# Nanobody design review: a Bacillaceae SCP2 domain-containing protein

The target is an SCP2 domain-containing protein from Bacillaceae.

Target sequence: MAINFVDQSIDEIWEQITRMMNKHPDPHQDSECVYQFDLSGEINGTYQLILNKGRVSVEKGAPYNSECRIAMDFNEFKQLLFGCLNSTKAYMMGKIKVDGSLGLALKLEMLMKKYKDNYC

Starting nanobody, numbered sequentially rather than by an antibody scheme: QVQLVETGGGLVQPGGSLRLSCAASGFTFKDHIMGWARQVPGKGLEWVSYIFNPEYIQYQDSVKGRFTISRDNAKSTVYLQMNSLKPEDTAVYYCATLYGYSFSSPPKISWGQGTQVTVSS

The predicted pose of the binder on its target:
């Protein structure tokens, strides 16, 4: 399933992502973690992506503790969800800021790349 | 405190090989991205390669196929095998480690002292 982020709201993006990941859980069957995104730019807000052994959900705000919190603008966020972001390069260039495990951010990058088509 | 100690540099002829090692301490090695950067004379600092795990390895285009990065988490050591060396690979090579700290800006990168690699006839 190709994801189209052009002109979509944050809620539509999250709905498409979670539907795709719950329909195809094999890539995250062993994942159990909470990612936090502090978004800026076109969209401002805090969201958490919860991975629980093959189930994925999203919460607005920060109801749970997270070991990987990422501050990024909405454009980098879309690149991450498209599987097109190089998280290490983005971190080194200061395009994203991380509080906690950068390794978990890289694992999410690898996970999202498993769902993308070759559009980067 | 983070400590990174590079070894394995030296003088080698074009076409030769060297293996760099970087022994790390003061942090949970397996949770960090490890990498190599180099300071080439007349150029700025440039990234050569970095590794998180076997599924996430990156190389600068100019070294692909010639250099291999690897890590041994049990020994807290990262390696750079450099084959088919060219004079343009002459540089000081630095080990680096990356981890996110409190949304730091600029990004927090810890560096070793560097090891000289010289490729010359």
């Amino acid at each position: 399933m190709a994801i189209n982020f052009v002109d979509q709201s944050i809620d539509e993006i999250w709905e498409q992502i979670t539907r795709m990941m719950n329909k195809h859980p094999d890539p995250h069957q062993d994942s159990e973690c909470v990612y936090q995104f502090d978004l800026s730019g076109e969209i401002n807000g805090t969201y958490q992506l919860i991975l629980n052994k093959g189930r994925v959900s999203v919460e607005k705000g920060a109801p749970y503790n997270s070991e990987c919190r990422i501050a990024m603008d909405f454009n980098e966020f879309k690149q991450l969800l498209f599987g097109c972001l190089n998280s290490t390069k983005a971190y080194m260039m200061g395009k994203i800021k991380v509080d906690g495990s950068l390794g978990l951010a890289l694992k999410l990058e690898m996970l999202m790349k498993k769902y993308k088509d070759n559009y980067c | 405190q983070v400590q990174l100690v590079e070894t394995g540099g030296g003088l080698v002829q074009p076409g030769g090989s060297l293996r760099l090692s970087c022994a790390a301490s003061g942090f949970t090695f397996k949770d960090h991205i490890m990498g190599w950067a180099r300071q080439v004379p007349g150029k700025g600092l440039e990234w050569v390669s970095y590794i998180f795990n076997p599924e996430y390895i990156q190389y600068q285009d100019s070294v692909k196929g010639r250099f291999t990065i690897s890590r041994d988490n049990a020994k807290s050591t990262v390696y750079l095998q450099m084959n088919s060396l060219k004079p343009e690979d002459t540089a000081v090579y630095y080990c680096a480690t990356l981890y996110g700290y409190s949304f730091s800006s600029p990004p927090k990168i810890s560096w070793g002292q560097g090891t000289q690699v010289t490729v010359s006839s």

All structures and binding effects here are computed predictions, with no experimental measurement behind them.

## Trial 1: Tyr50Leu

Binder Tyr50, in CDR2, hydrogen-bonds to target Asn86 and rests against Thr88 and Met92. Predicted binding after Tyr50Leu improves, and this variant becomes the current lead.

Leu50 keeps only the Thr88 contact, while binder Gln58 picks up a hydrogen bond to target Asn86. That replacement may make the tyrosine hydroxyl dispensable.

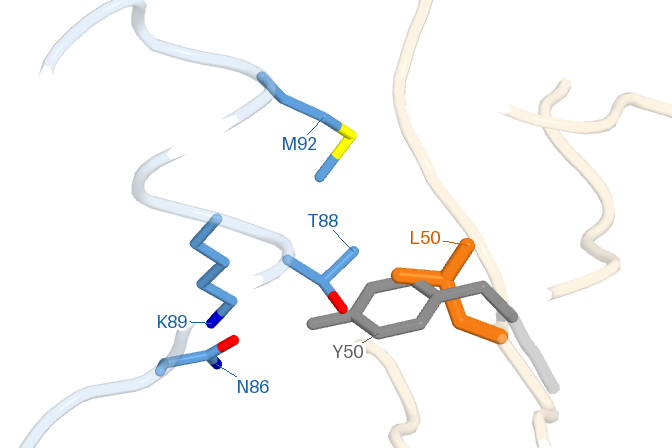
Tyr50Leu, with the old side chain in gray, the new one in orange, and target Asn86, Thr88, Lys89 and Met92 in blue. In every panel, a dashed line is a polar contact in that particular model; the text follows the consensus of the predictions, so the two can differ.

## Trial 2: Leu50Phe and Asn53His

In CDR2, Leu50 lies against target Thr88 and Asn53 against target Met110. Together, Leu50Phe and Asn53His improve predicted affinity, and both are carried forward.

Phe50 reaches target Met92 as well as Thr88. His53 stays on target Met110, which binder Phe52 now also contacts. Fuller coverage of the methionines may explain the gain, but neither change can be credited alone.

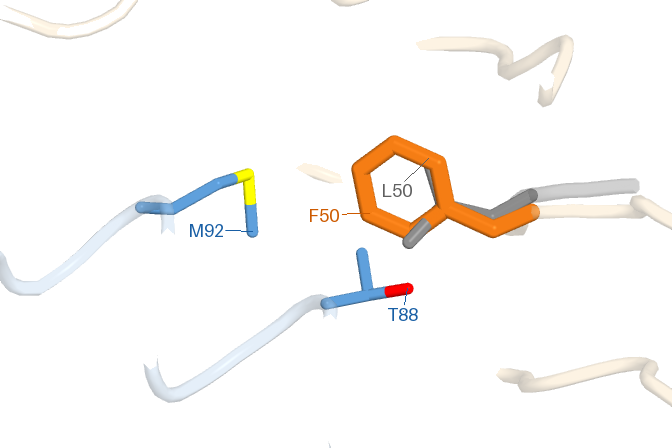
Leu50Phe beside target Thr88 and Met92.

## Trial 3: Gly100Tyr

Binder Gly100, in CDR3, grazes target Tyr91, Val98, Gly100 and Leu102. In the presence of Gly100Tyr, modelled binding appears greatly diminished, so glycine stays.

The variant cannot be placed reliably on the target. A large ring probably lacks room where the loop runs so close to the surface.

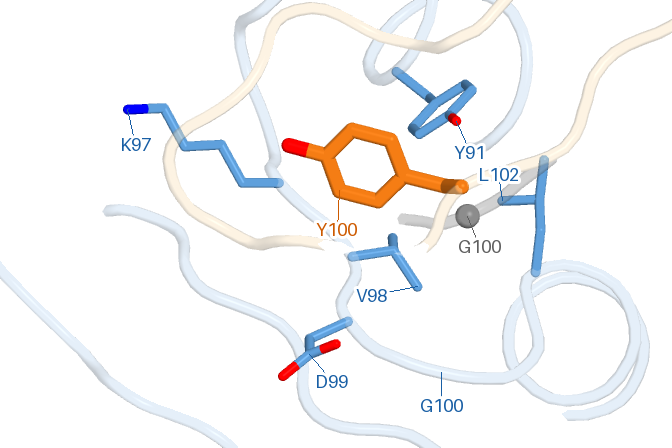
Gly100Tyr among target Tyr91, Val98, Gly100 and Leu102.

## Trial 4: Asp31Glu

Binder Asp31, in CDR1, makes only glancing contact with target Gly103. When it comes to Asp31Glu, predicted binding stays about where it was, and the change is not adopted.

Glu31 brushes the same target residue. Lengthening the side chain while keeping its charge seems to matter little at this edge of the interface.

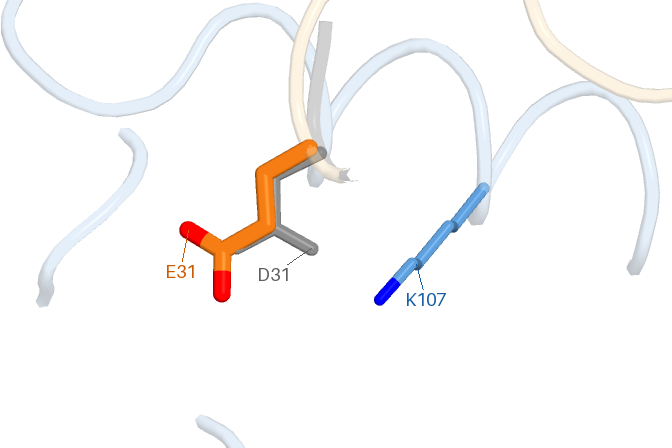
Asp31Glu near target Lys107.

## Trial 5: Asp31Tyr

The same binder aspartate, at the fringe of target Gly103, now becomes aromatic. The bottom line on Asp31Tyr is much poorer predicted binding, and Asp31 remains.

Tyr31 finds no lasting contact. Binder Ile33 trades target Thr88 for Leu102, and binder Phe52 loses target Met110. These shifts suggest that added bulk or lost charge disturbs the neighboring packing.

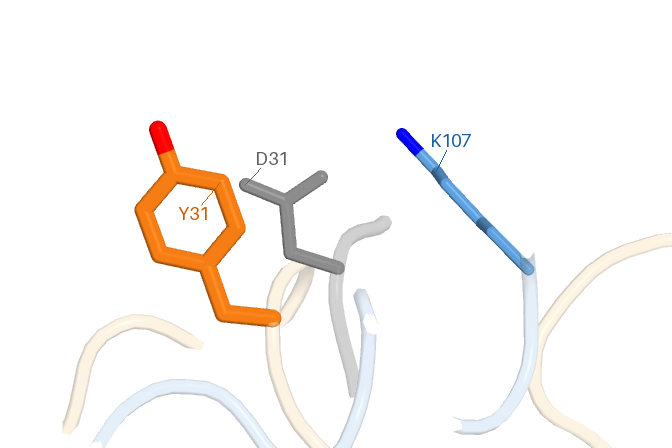
Asp31Tyr near target Lys107.

## Trial 6: Tyr56Trp

Binder Tyr56, in CDR2, hydrogen-bonds to target Glu109 and to both the backbone and side chain of Thr88, while lying against Glu109 and Met110. From what the model says, Tyr56Trp likely diminishes binding severely. The current lead stands.

No dependable bound arrangement emerges. Tryptophan is larger and lacks the hydroxyl that lets tyrosine both donate and accept hydrogen bonds, so it probably cannot maintain this polar network.

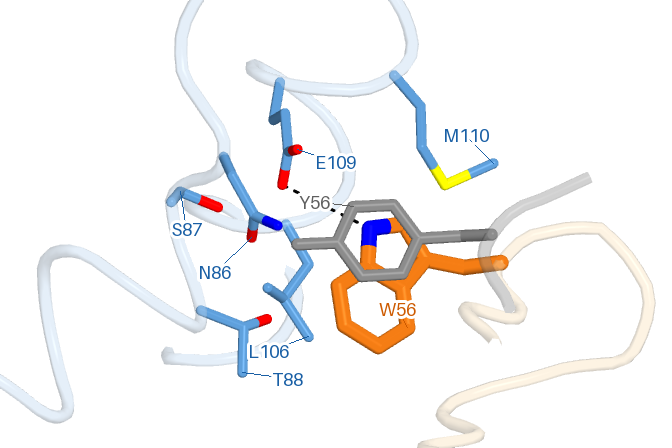
Tyr56Trp with target Asn86, Thr88, Glu109 and Met110.

## Trial 7: Tyr99Leu

Binder Tyr99, in CDR3, hydrogen-bonds to target Tyr91 through its backbone. Predicted binding after Tyr99Leu is essentially unchanged, and the current lead keeps tyrosine.

Leu99 makes the same bond. The swap is probably tolerated because that interaction does not use the side chain.

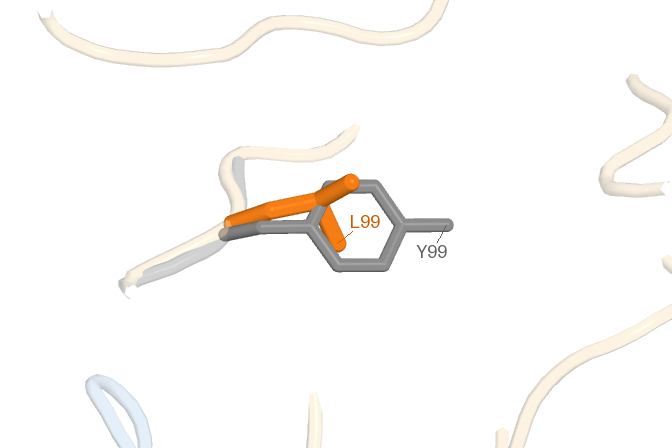
Tyr99Leu, with no target residue near enough to draw.

## Trial 8: Gly100Asn

Binder Gly100, which skims target Tyr91, Val98, Gly100 and Leu102, receives a modest polar side chain. Gly100Asn sharply weakens predicted affinity and is set aside.

Asn100 does form a hydrogen bond to target Tyr91, so the new contact does not explain the loss. The loop may need glycine's small size or its unusual backbone freedom.

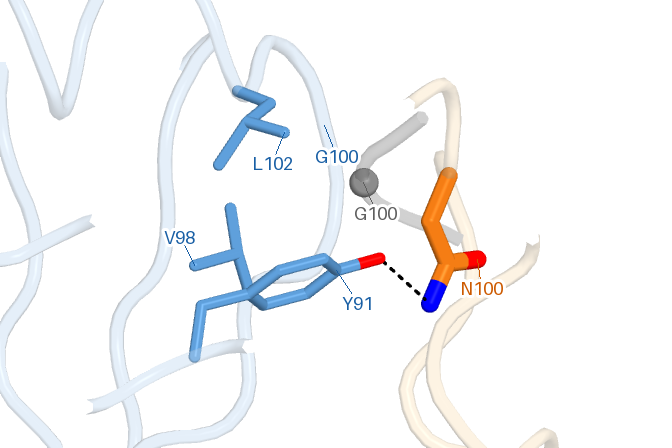
Gly100Asn with target Tyr91, Val98, Gly100 and Leu102.

## Trial 9: Phe103Asn

Binder Phe103, in CDR3, lies across the target's strands at Arg69, Ile70, Ala71, Lys97, Val98 and Asp99. With Phe103Asn present, computed binding appears much diminished, and phenylalanine is retained.

Asn103 manages only a faint contact with target Asp99. A short amide probably cannot replace a ring that covers both nonpolar residues and the carbon portions of charged ones.

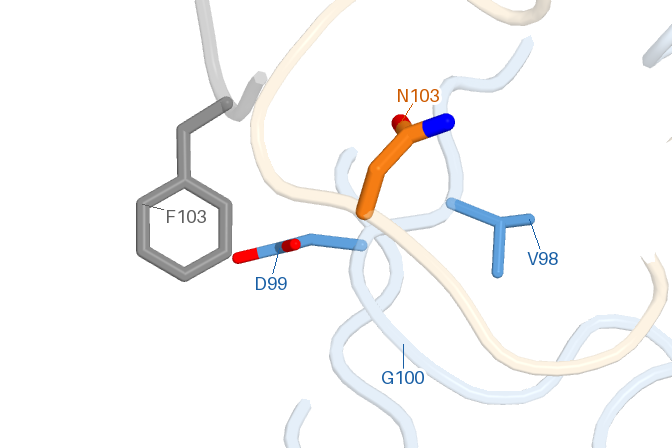
Phe103Asn near target Val98, Asp99 and Gly100, with the old binder laid onto the new pose.

## Trial 10: Tyr101Arg

Binder Tyr101, in CDR3, shares a backbone-to-backbone hydrogen bond with target Val98. As for Tyr101Arg, predicted binding gets far worse, leaving the current lead in place.

Arg101 loses that bond and only skirts target Val98, Asp99 and Gly100. The tyrosine ring may help position the loop, so a backbone contact does not guarantee that a side chain is replaceable.

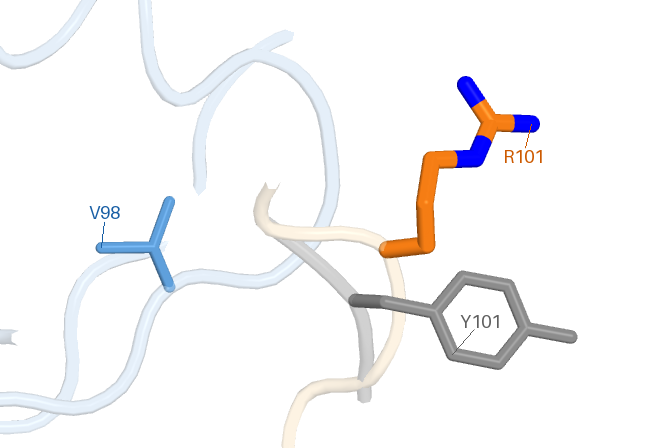
Tyr101Arg beside target Val98.

## Trial 11: Tyr56Phe and Gly100Tyr

Tyr56Phe removes the hydroxyl from the binder residue bonded to target Thr88 and Glu109, while Gly100Tyr adds a ring where CDR3 passes target Tyr91 and Val98. The bottom line is far poorer predicted binding, and neither change is kept.

The variant has no trustworthy placement. Gly100Tyr already causes a large predicted loss alone, so this pair cannot reveal the value of the Tyr56 hydroxyl.

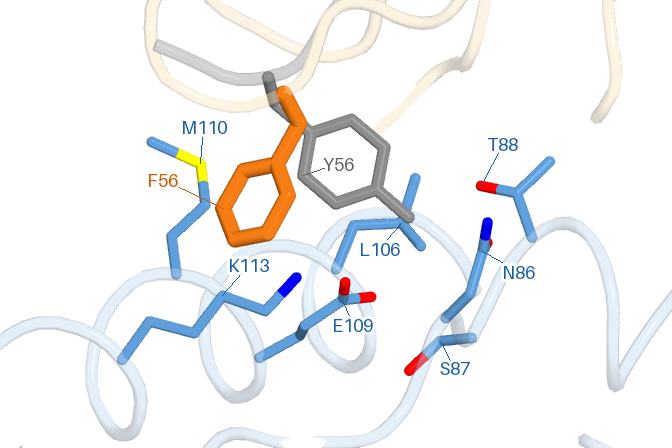
Tyr56Phe near target Thr88, Glu109 and Met110, with the variant laid onto the earlier design's pose.

## Trial 12: Gly100Pro and Tyr101Glu

Binder Gly100 lightly meets the target around Tyr91 and Leu102, and binder Tyr101 bonds to the backbone of target Val98. According to the model, Gly100Pro with Tyr101Glu likely diminishes binding greatly. Both are dropped.

Pro100 grazes target Gly100, Leu102 and Gly103, and Glu101 brushes target Gly100 and Ser101 without the Val98 bond. Binder Ile33 shifts from target Thr88 to Leu102. Proline's rigidity or the new negative charge could displace the loop, but their effects are not separated.

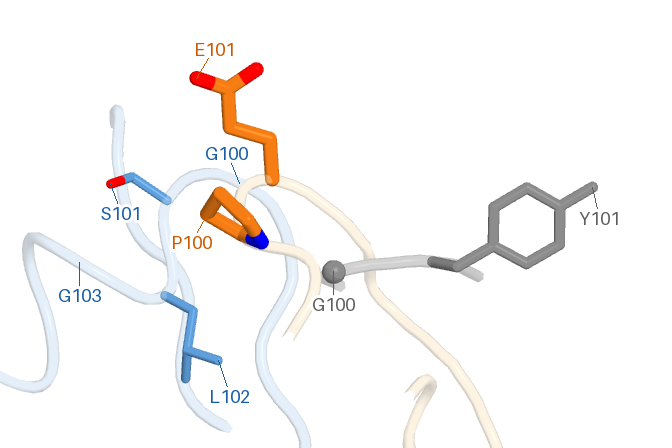
Gly100Pro and Tyr101Glu near target Gly100, Ser101, Leu102 and Gly103, with the old binder laid onto the new pose.

## Trial 13: Leu98Gln

Binder Leu98, in CDR3, nestles against target Tyr91, Met92 and Leu102. Predicted binding after Leu98Gln is greatly reduced, so leucine stays.

The bound geometry becomes uncertain. Burying an amide in this hydrophobic patch would probably cost hydrogen bonds to water with little in return.

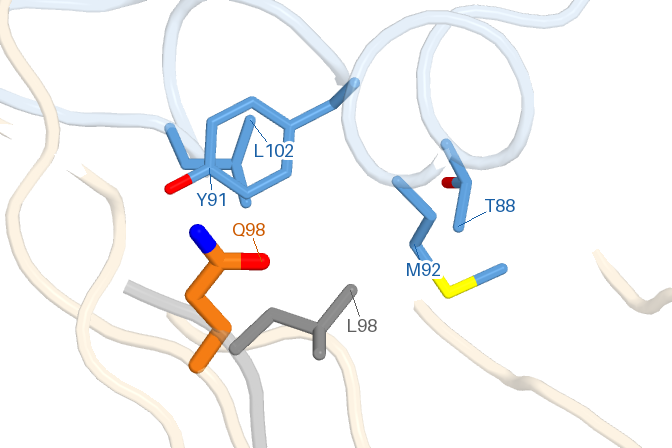
Leu98Gln among target Thr88, Tyr91, Met92 and Leu102, with the variant laid onto the earlier design's pose.

## Trial 14: Tyr99Phe

Binder Tyr99, whose backbone bonds to target Tyr91, now keeps its ring and loses its hydroxyl. Tyr99Phe improves predicted affinity and joins the current lead.

Phe99 preserves the bond, and binder Phe103 regains a backbone-to-backbone hydrogen bond with target Val98 that the starting design also has. Since leucine brings no gain, a plain aromatic ring may settle CDR3 indirectly, though the contacts do not show how.

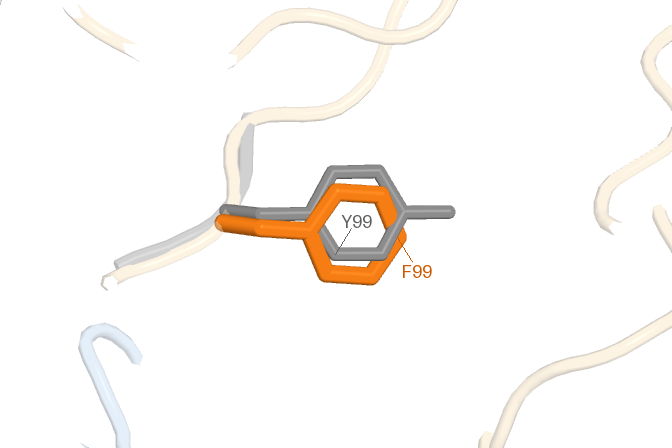
Tyr99Phe, with no target residue within drawing distance.

## Trial 15: Phe50Val and Ser104Arg

In the current lead, Phe50 of CDR2 rests on target Thr88, and Ser104 of CDR3 just reaches target Tyr91, Lys97 and Val98. In the presence of Phe50Val and Ser104Arg, modelled binding appears strongly diminished. Neither is carried forward.

Neither new residue holds a consistent contact. Binder Tyr101 and Phe103 also lose their backbone bonds to target Val98, as does binder Ser102 to target Asp99. Valine may be too short, or arginine may unsettle CDR3 near positively charged target Lys97; the pair leaves the cause open.

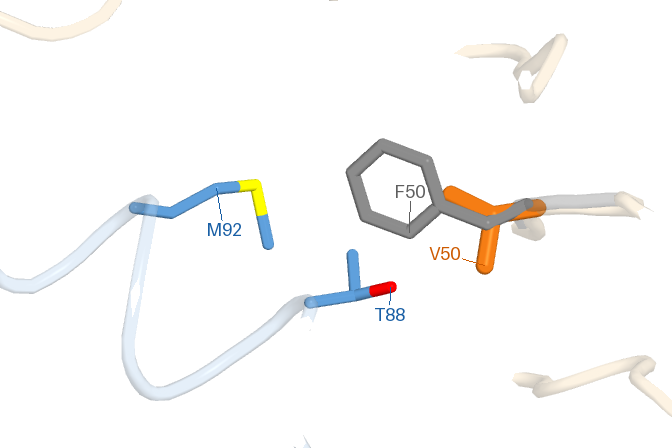
Phe50Val with target Thr88 and Met92.

## Trial 16: Phe52Asp

Binder Phe52, in CDR2, covers target helix residues Gly103, Leu106, Lys107 and Met110. When it comes to Phe52Asp, predicted binding gets much worse, and the current lead is retained.

No reliable complex is predicted. Although aspartate could in principle pair with target Lys107, it probably cannot replace the ring on this largely nonpolar surface.

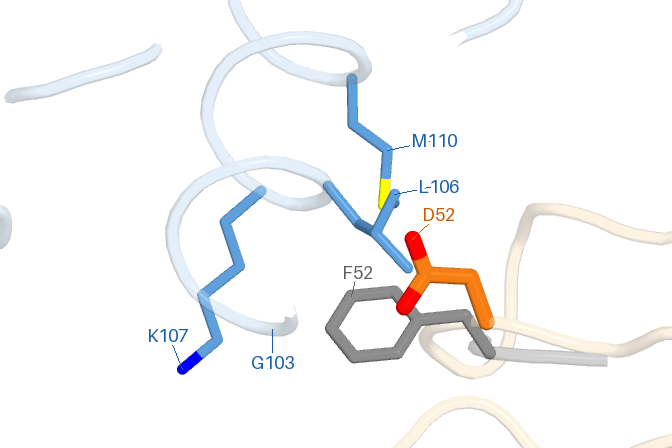
Phe52Asp near target Gly103, Leu106, Lys107 and Met110, with the variant laid onto the earlier design's pose.

## The resulting design

The best design overall comes from trial 14 and carries Tyr50Phe, Asn53His and Tyr99Phe. It is predicted to bind far better than the starting nanobody, with a confidently modelled interface.

Final sequence: QVQLVETGGGLVQPGGSLRLSCAASGFTFKDHIMGWARQVPGKGLEWVSFIFHPEYIQYQDSVKGRFTISRDNAKSTVYLQMNSLKPEDTAVYYCATLFGYSFSSPPKISWGQGTQVTVSS

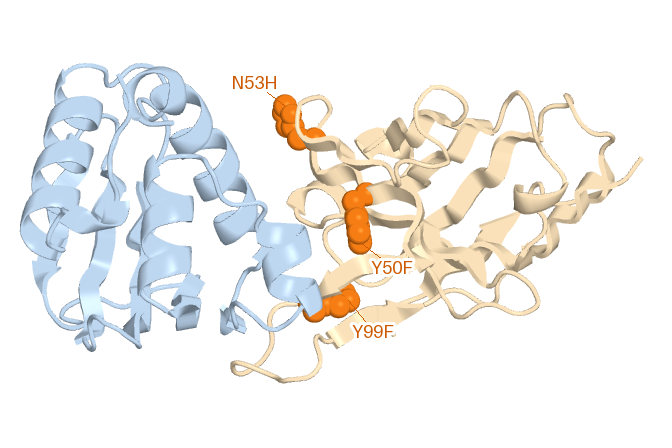
The whole final complex, with the target in pale blue, the binder in pale orange and side chains that differ from the start as orange spheres.

## What this target wants from a binder

Against the target's helices, the predictions favor an aromatic CDR2: Phe52 on target Leu106 and Met110, Tyr56 bonded to target Thr88 and Glu109, and Phe50 with His53, supported only as a pair. Binder Gln58 supplies the bond to target Asn86. Binder Ile33, Trp47, Pro107 and Ile109 add nonpolar packing, though alternatives are untested.

In CDR3, they favor hydrophobic Leu98 against target Tyr91, Met92 and Leu102, phenylalanine at 99, glycine at 100, and Phe103 across the target's strands. Binder Tyr101 through Phe103 should keep their backbone bonds to target Val98 and Asp99. In CDR1, either acidic residue suits position 31.

The predictions argue against replacing binder Gly100, putting polar side chains in place of Phe52, Leu98 or Phe103, and introducing tyrosine at 31, tryptophan at 56 or arginine at 101.